The target is an AIG2-like family protein from Eubacteriales: MLIEKVFVYGSLRSGMFNYDKLLQGKVKEFKTGTIKGELFHIENKGYPAVIDGNENIVGELMDLNNFNSTLKNLDELENYKPNDNNSEYLREIVEVSLEDGSTEKAYFYKYNNKSINNKDDILTKVNTGDWLKR

The starting design is an 81-residue minibinder: MVTIDPKEPLDFLTPERLRRIREILRRREEEHPDLPEGENEAVLNDKDGELYYFYLKDGKLYVEREDDDGERVEVLRATFD

Predicted complex (target, then binder):
């Protein structure tokens, strides 16, 4: 199945700085939803990280205009390179749970604990699972 | 003084690093006073990409990692005085 949606949980959420910079005018619609994981603040960097886990992480499922070009711009923001396992974030597919009880698959950017650029990071839990309520 | 009780070789968890993580967690207890003890966690990503989980309980710092089955296992405990 073709996936043309992105789940965002940090600075790309609506009303945040990077949404205005990169996504304004590029989103057909979005819905609030959740994914399973654990949400952290990266103490030495000041931005969020998601790792594998069983907690609900609040974010927005975005249906994108010009999907391929928009995704490329998001990859550049996240410093993700498709053939580089050393990227600070890796683009992965996740199942998003929506308020109506349905689920959809989307891309999202997961913290890459294997990256040399993430060595010695100290992460502190965002217990709400919601970056806007940290 | 930090008293360290490791259950594995964890040389990268120096007394200095343990004190820093404890101070981060103590600050967060002050910022989030309603959180149950043990739900205020920090995670260290070590040089090999292994994640170590830290929390305070009864004044002690507990350190865990995940085993091959995904279960948390205590690997170190530290007491500060």
């Amino acid at each position: 199945m073709l996936i043309e949606k992105v789940f965002v949980y940090g600075s790309l959420r609506s009303g945040m700085f990077n949404y205005d910079k990169l996504l304004q005018g590029k989103v057909k619609e979005f819905k609030t939803g959740t994914i399973k994981g654990e949400l952290f603040h990266i103490e030495n960097k000041g931005y969020p990280a998601v790792i594998d886990g069983n907690e609900n992480i609040v974010g927005e499922l975005m249906d994108l205009n010009n999907f391929n070009s928009t995704l490329k711009n998001l990859d550049e923001l996240e410093n993700y390179k498709p053939n580089d396992n050393n990227s600070e974030y890796l683009r992965e597919i996740v199942e998003v749970s929506l308020e109506d009880g349905s689920t959809e698959k989307a891309y999202f950017y997961k913290y890459n604990n294997k990256s040399i650029n993430n060595k010695d990071d100290i992460l502190t839990k965002v217990n709400t699972g919601d970056w806007l309520k940290r | 003084m930090v008293t360290i009780d490791p259950k594995e070789p964890l040389d990268f968890l120096t007394p200095e690093r343990l004190r820093r993580i404890r101070e981060i967690l103590r600050r967060r207890e002050e910022e989030h006073p309603d959180l149950p003890e043990g739900e205020n966690e920090a995670v260290l990503n070590d040089k090999d990409g292994e994640l170590y989980y830290f929390y305070l309980k009864d004044g002690k710092l507990y350190v865990e990692r995940e085993d091959d089955d995904g279960e948390r296992v205590e690997v170190l405990r530290a007491t500060f005085d």

The site centres on the target's strand from Asp120 to Lys125, with Glu38, Phe40, Ile51, Tyr111, Asn113 and Asn127 among its neighbours. The binder's second strand pairs with it backbone to backbone, and the binder's first helix lies alongside. Every structure and outcome here is computed, not measured. Each round mutates the parent, meaning the best design so far.

Q: In the first round, does mutating the binder's Asn40 to Ile and Glu41 to Gln gain or lose affinity?

A: It gains predicted affinity, and this variant becomes the parent. Glu41, on the second strand, sits near the target's Glu38. Gln removes that like-charge pairing and keeps the backbone hydrogen bond with the target's Lys125, while binder Tyr53 comes to rest on target Ile51. Loop position 40 has no steady contact either way, so relief of repulsion is the likelier cause, though neither mutation is tested alone.

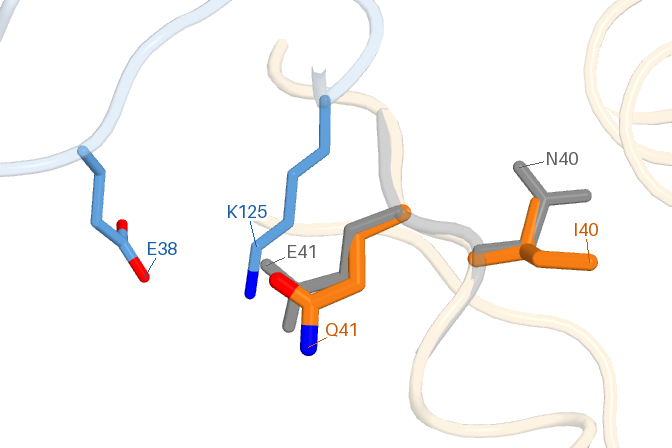
Glu41 to Gln and Asn40 to Ile near target Glu38 and Lys125, with old side chains gray, new ones orange and target residues blue. Here and below, any dashes link polar atoms that lie close in one sampled model; some don't hold up in repeat predictions, and the text doesn't count them.

Q: Compared with this parent, do Leu35 to Glu and Ala42 to Gly gain or lose affinity?

A: Neither; predicted affinity is about the same, and the parent stays. Loop residue 35 trades packing on the target's Asn127 for a hydrogen bond, and Gly42, like Ala, only grazes the target strand. Binder Glu50 gains a salt bridge to target Lys114, but packing on target Ile51 is lost, so the changes may cancel.

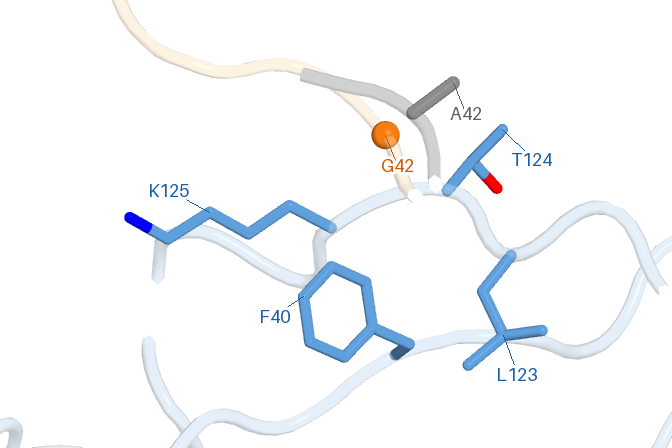
Ala42 to Gly beside target Phe40, Leu123, Thr124 and Lys125.

Q: Consider Arg26 to Ala and Leu35 to Ile. Do they raise, lower or preserve binding?

A: They raise predicted binding, and both are carried forward in the new parent. Helix position 26 has no steady target contact, and Ile35 rests on the target's Asn127 as Leu did. The backbone of binder Gly49 gains a hydrogen bond to target Lys114, but the contacts do not show which mutation helps.

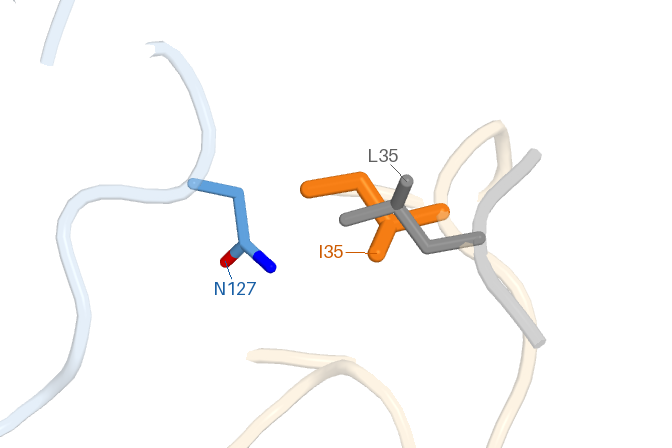
Leu35 to Ile beside target Asn127.

Q: How is the thermodynamic favourability of binding affected by Lys60 to Asp and Glu66 to Ala?

A: It is essentially unaffected in the prediction, so the parent stands. Both lie on the binder's fourth strand with no lasting target contact, which probably explains why even a charge reversal passes unnoticed.

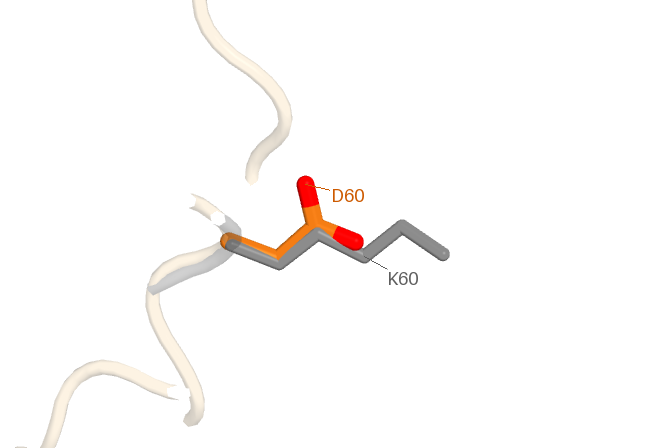
Lys60 to Asp, with no target residue near enough to draw.

Q: Does the variant with Pro6 to Ala and Asp69 to Asn gain or lose affinity?

A: Neither; computed affinity holds level, and the mutations are not kept. Position 6, on the first strand, and position 69, in a loop, do not engage the target before or after.

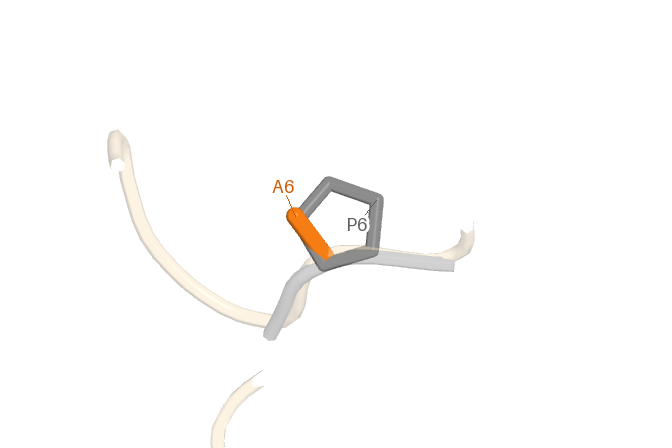
Pro6 to Ala, with no target residue in range.

Q: Against the parent, do Arg20 to Lys and Ile24 to Asn gain or lose affinity?

A: They lose a great deal of predicted affinity. Both sit on the first helix. Ile24 packs on the target's Ile122, whereas Asn merely brushes target Glu43 and Thr124. Lys20 also gives up Arg's faint touch on Ile122. The likelier cause is that a small polar amide cannot replace the hydrophobic contact of Ile24.

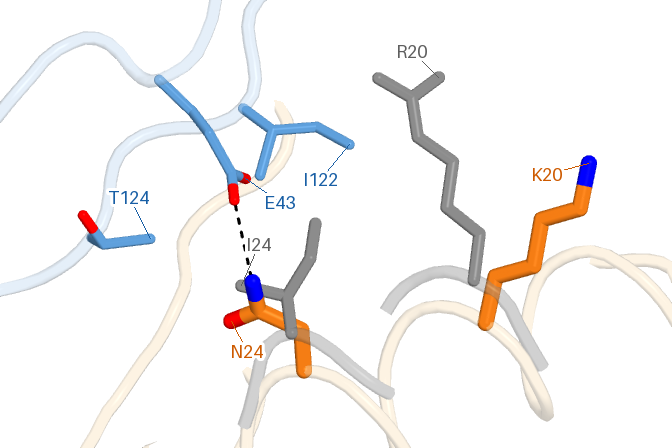
Ile24 to Asn and Arg20 to Lys near target Glu43, Ile122 and Thr124.

Q: Consider Asp5 to Glu and Glu66 to Ala. Is binding raised, lowered or preserved?

A: Predicted binding is preserved, and the parent is unchanged. Neither strand position holds a contact with the target, and Ala66 again appears harmless.

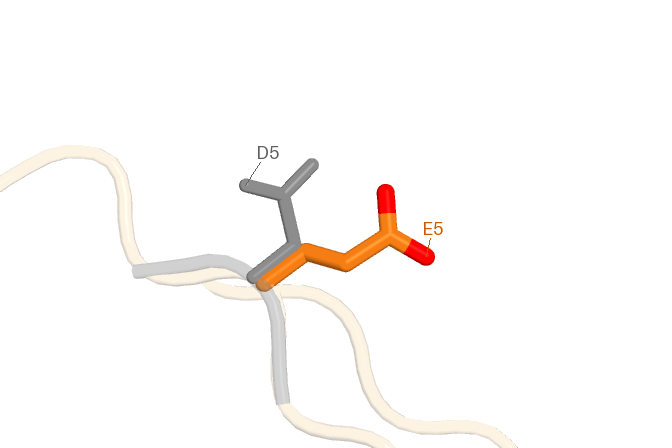
Asp5 to Glu, with no target residue close enough to show.

Q: How does the favourability of binding respond to Ala42 to Pro and Glu50 to Asp?

A: It goes down sharply in the prediction. Pro42 presses on the target's Thr124, but neighbouring Gln41 loses its backbone hydrogen bond and packing with target Lys125, and binder Glu39 releases target Asn127. Proline restricts the backbone and plausibly distorts the strand pairing. The shorter Asp50, on the third strand, also loses a light touch on target Lys114.

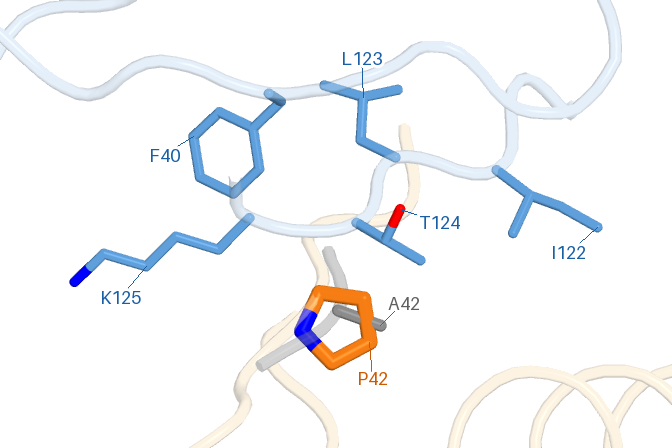
Ala42 to Pro beside target Phe40 and Ile122 through Lys125.

Q: Is affinity gained or lost with Lys7 to Glu and Leu51 to Ser?

A: Much is lost, according to the prediction. Loop position 7 has no steady contact, but binder Leu51, on the third strand, packs on the target's Asn113, which Ser scarcely reaches. Binder Asn45 also loses its hydrogen bond to target Tyr111, and binder Leu44 moves from target Asp120 to Ile122. The bulk of Leu51 probably supports this end of the interface.

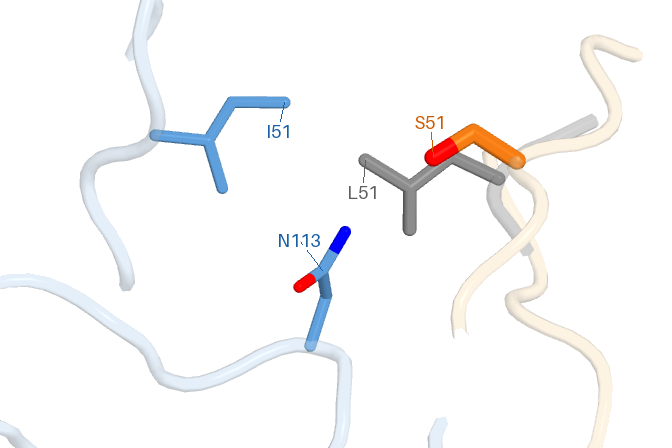
Binder Leu51 to Ser near target Ile51 and Asn113.

Q: Relative to the parent, do Asp46 to Glu and Asp48 to Arg gain or lose affinity?

A: They lose predicted affinity. Asp46, on the second strand, skims the target's Lys119 and Asp120, and Glu does not. Loop residue 48 stays near target Lys114, but now with a like charge, which may be unfavourable. Binder Gly49 loses its hydrogen bond to that lysine, and binder Tyr53 leaves target Ile51.

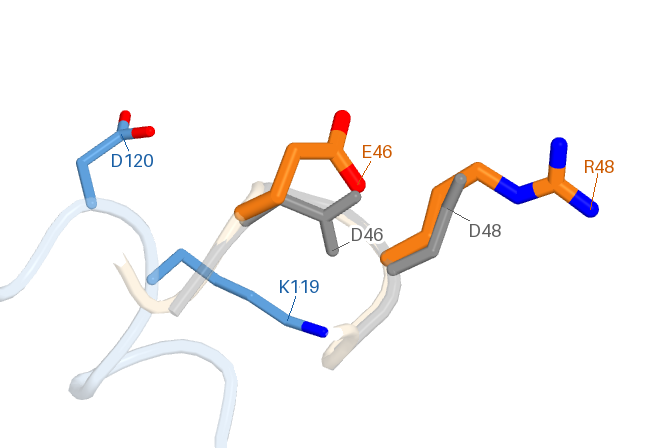
Asp48 to Arg and Asp46 to Glu near target Lys119 and Asp120.

Q: Consider Ile35 to Thr and Leu44 to Arg. Do they raise, lower or preserve binding?

A: They lower predicted binding severely, and the binder can no longer be placed reliably. In the parent, Ile35 rests on the target's Asn127 and Leu44, in the paired strand, on the target's Asp120. Arg might seem a natural partner for Asp, but this position may need nonpolar packing instead. There are no dependable new contacts to check that against.

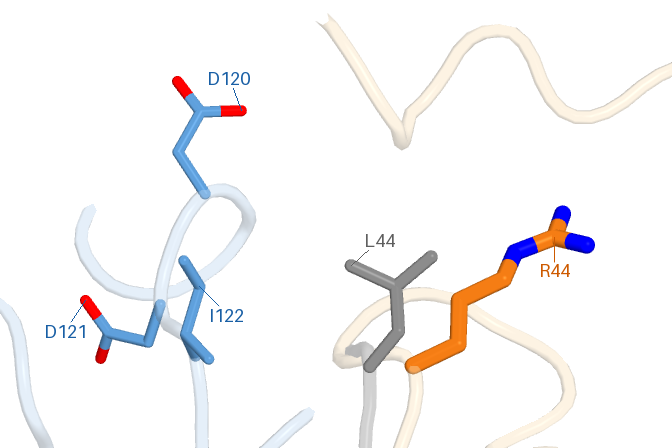
Leu44 to Arg near target Asp120, Asp121 and Ile122.

Q: What happens to the favourability of binding with Ile40 to Lys and Gln41 to Arg?

A: Its predicted value falls steeply. Lys40 grazes the target's Asn127 as Ile did, and Arg41 keeps both backbone bonding and packing with the target's Lys125, although binder Gly49 releases target Lys114. The contacts explain little of so large a drop; two new positive charges near Lys125 are one possible cause.

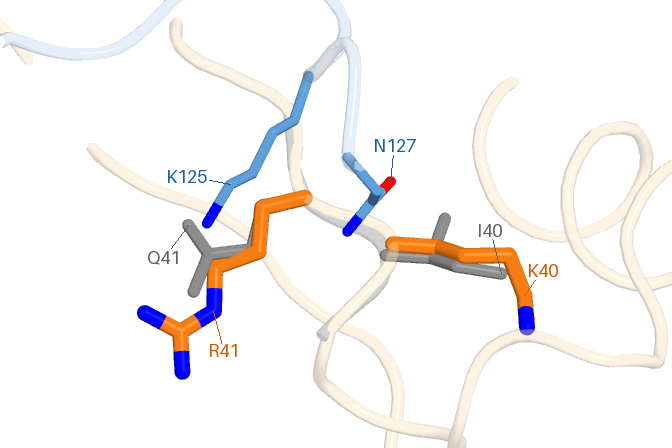
Gln41 to Arg and Ile40 to Lys beside target Lys125 and Asn127.

Q: Does the variant with Arg20 to Lys and Tyr53 to Phe gain or lose affinity?

A: Neither; predicted affinity is about level, and the parent stays. Phe53, on the third strand, packs on the target's Ile51 as Tyr does, so the hydroxyl seems dispensable. Lys20 still brushes target Ile122, and its tolerance here points to Ile24 to Asn as the cause of the earlier loss.

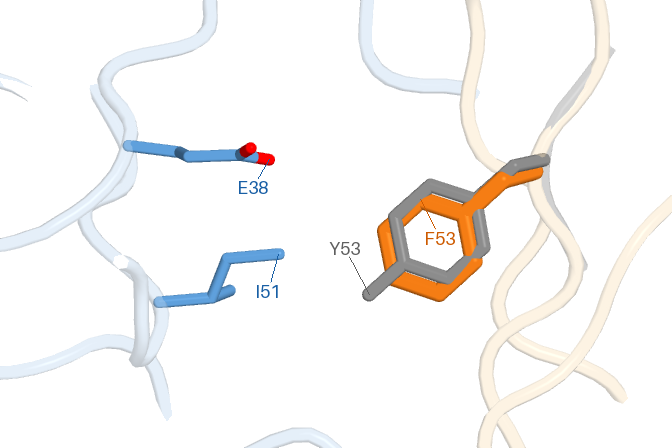
Tyr53 to Phe near target Glu38 and Ile51.

Q: Compared with the parent, do Arg20 to Glu and Tyr53 to His gain or lose affinity?

A: Neither; affinity is predicted to be roughly conserved, and the parent remains. Glu20 keeps the faint touch on target Ile122, His53 only skims target Glu38 and Ile51, and binder Arg17 loses its salt bridge to target Asp120. Neither that bridge nor firm packing at position 53 seems essential.

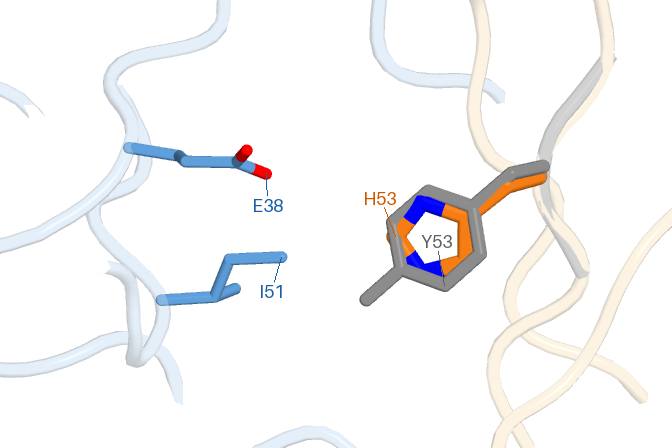
Tyr53 to His beside target Glu38 and Ile51.

Q: Consider Glu39 to Ser and Asp46 to Gln. Is binding raised, lowered or preserved?

A: It is lowered in the prediction. Gln46 makes many new contacts, with the target's Tyr111, Asn113, Lys119 and Asp121, but the binder shifts. Loop residue 39 loses its backbone hydrogen bond to target Asn127, and binder Arg28 leaves target Thr124 and Lys125. Gains at one end apparently fail to repay losses at the other.

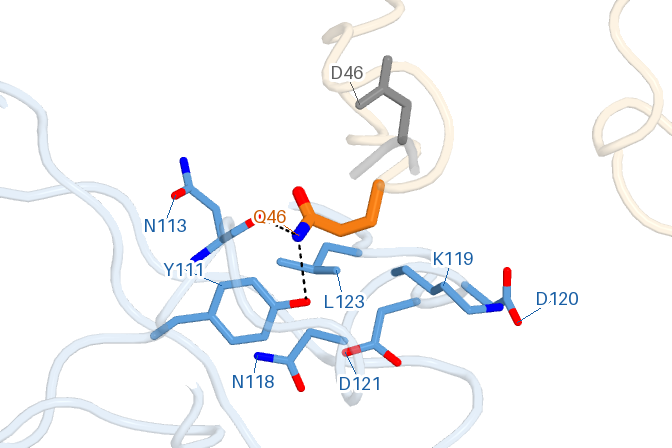
Asp46 to Gln among target residues including Tyr111, Asn113, Lys119 and Asp121.

Q: How is the favourability of binding affected by Ala42 to Tyr and Leu44 to Glu?

A: It drops heavily in the prediction, leaving no trustworthy arrangement of the complex. Tyr may be too large for the spot where Ala42 lightly meets the target strand, and Glu44 would replace nonpolar packing with a like charge beside the target's Asp120. Either could be responsible.

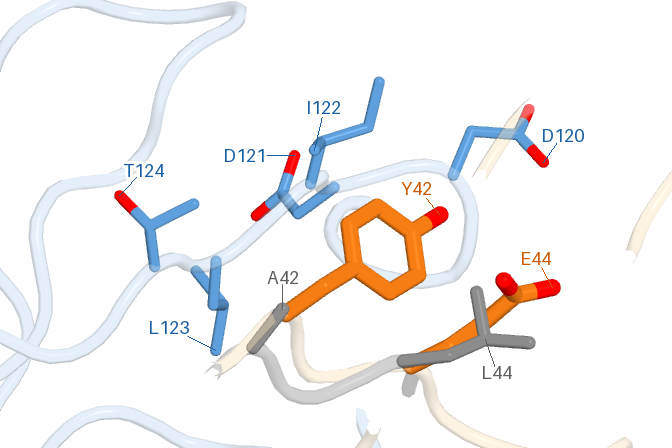
Ala42 to Tyr and Leu44 to Glu along target Asp120 through Thr124.

The best design overall comes from the third round and carries Arg26 to Ala, Leu35 to Ile, Asn40 to Ile and Glu41 to Gln. It is predicted to bind far better than the start, with a confidently modelled interface.

Its sequence is: MVTIDPKEPLDFLTPERLRRIREILARREEEHPDIPEGEIQAVLNDKDGELYYFYLKDGKLYVEREDDDGERVEVLRATFD

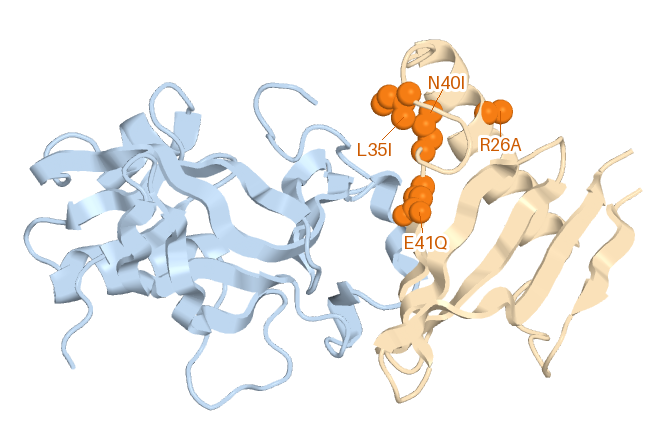
The final complex, with the target pale blue, the binder pale orange and side chains that differ from the start as orange spheres.

What does this target want from a binder? The predictions favor an intact paired strand. On the binder, neutral Gln41 pairs with target Lys125, Val43 pairs with target Leu123 and packs on Phe40, and Asn45 hydrogen-bonds to target Tyr111, Asn113, Asn118, Asp120 and Asp121. Within that strand they favor a small residue at 42, Leu at 44 and Asp at 46.

Around it, they favor hydrophobic binder side chains: Ile24 on target Ile122, Leu51 on target Asn113 and Ile35 on target Asn127, with binder Arg28 lying against target Thr124 and Lys125. Binder positions 20 and 53 tolerate the substitutions tried, as do the remote positions 5, 6, 60, 66 and 69.

The predictions argue against small polar residues at binder positions 24 and 51, proline or bulk at 42, either charge at 44, an acid at 41, and added positive charge at 40, 41 and 48. Because the mutations come in pairs, each of these remains an inference.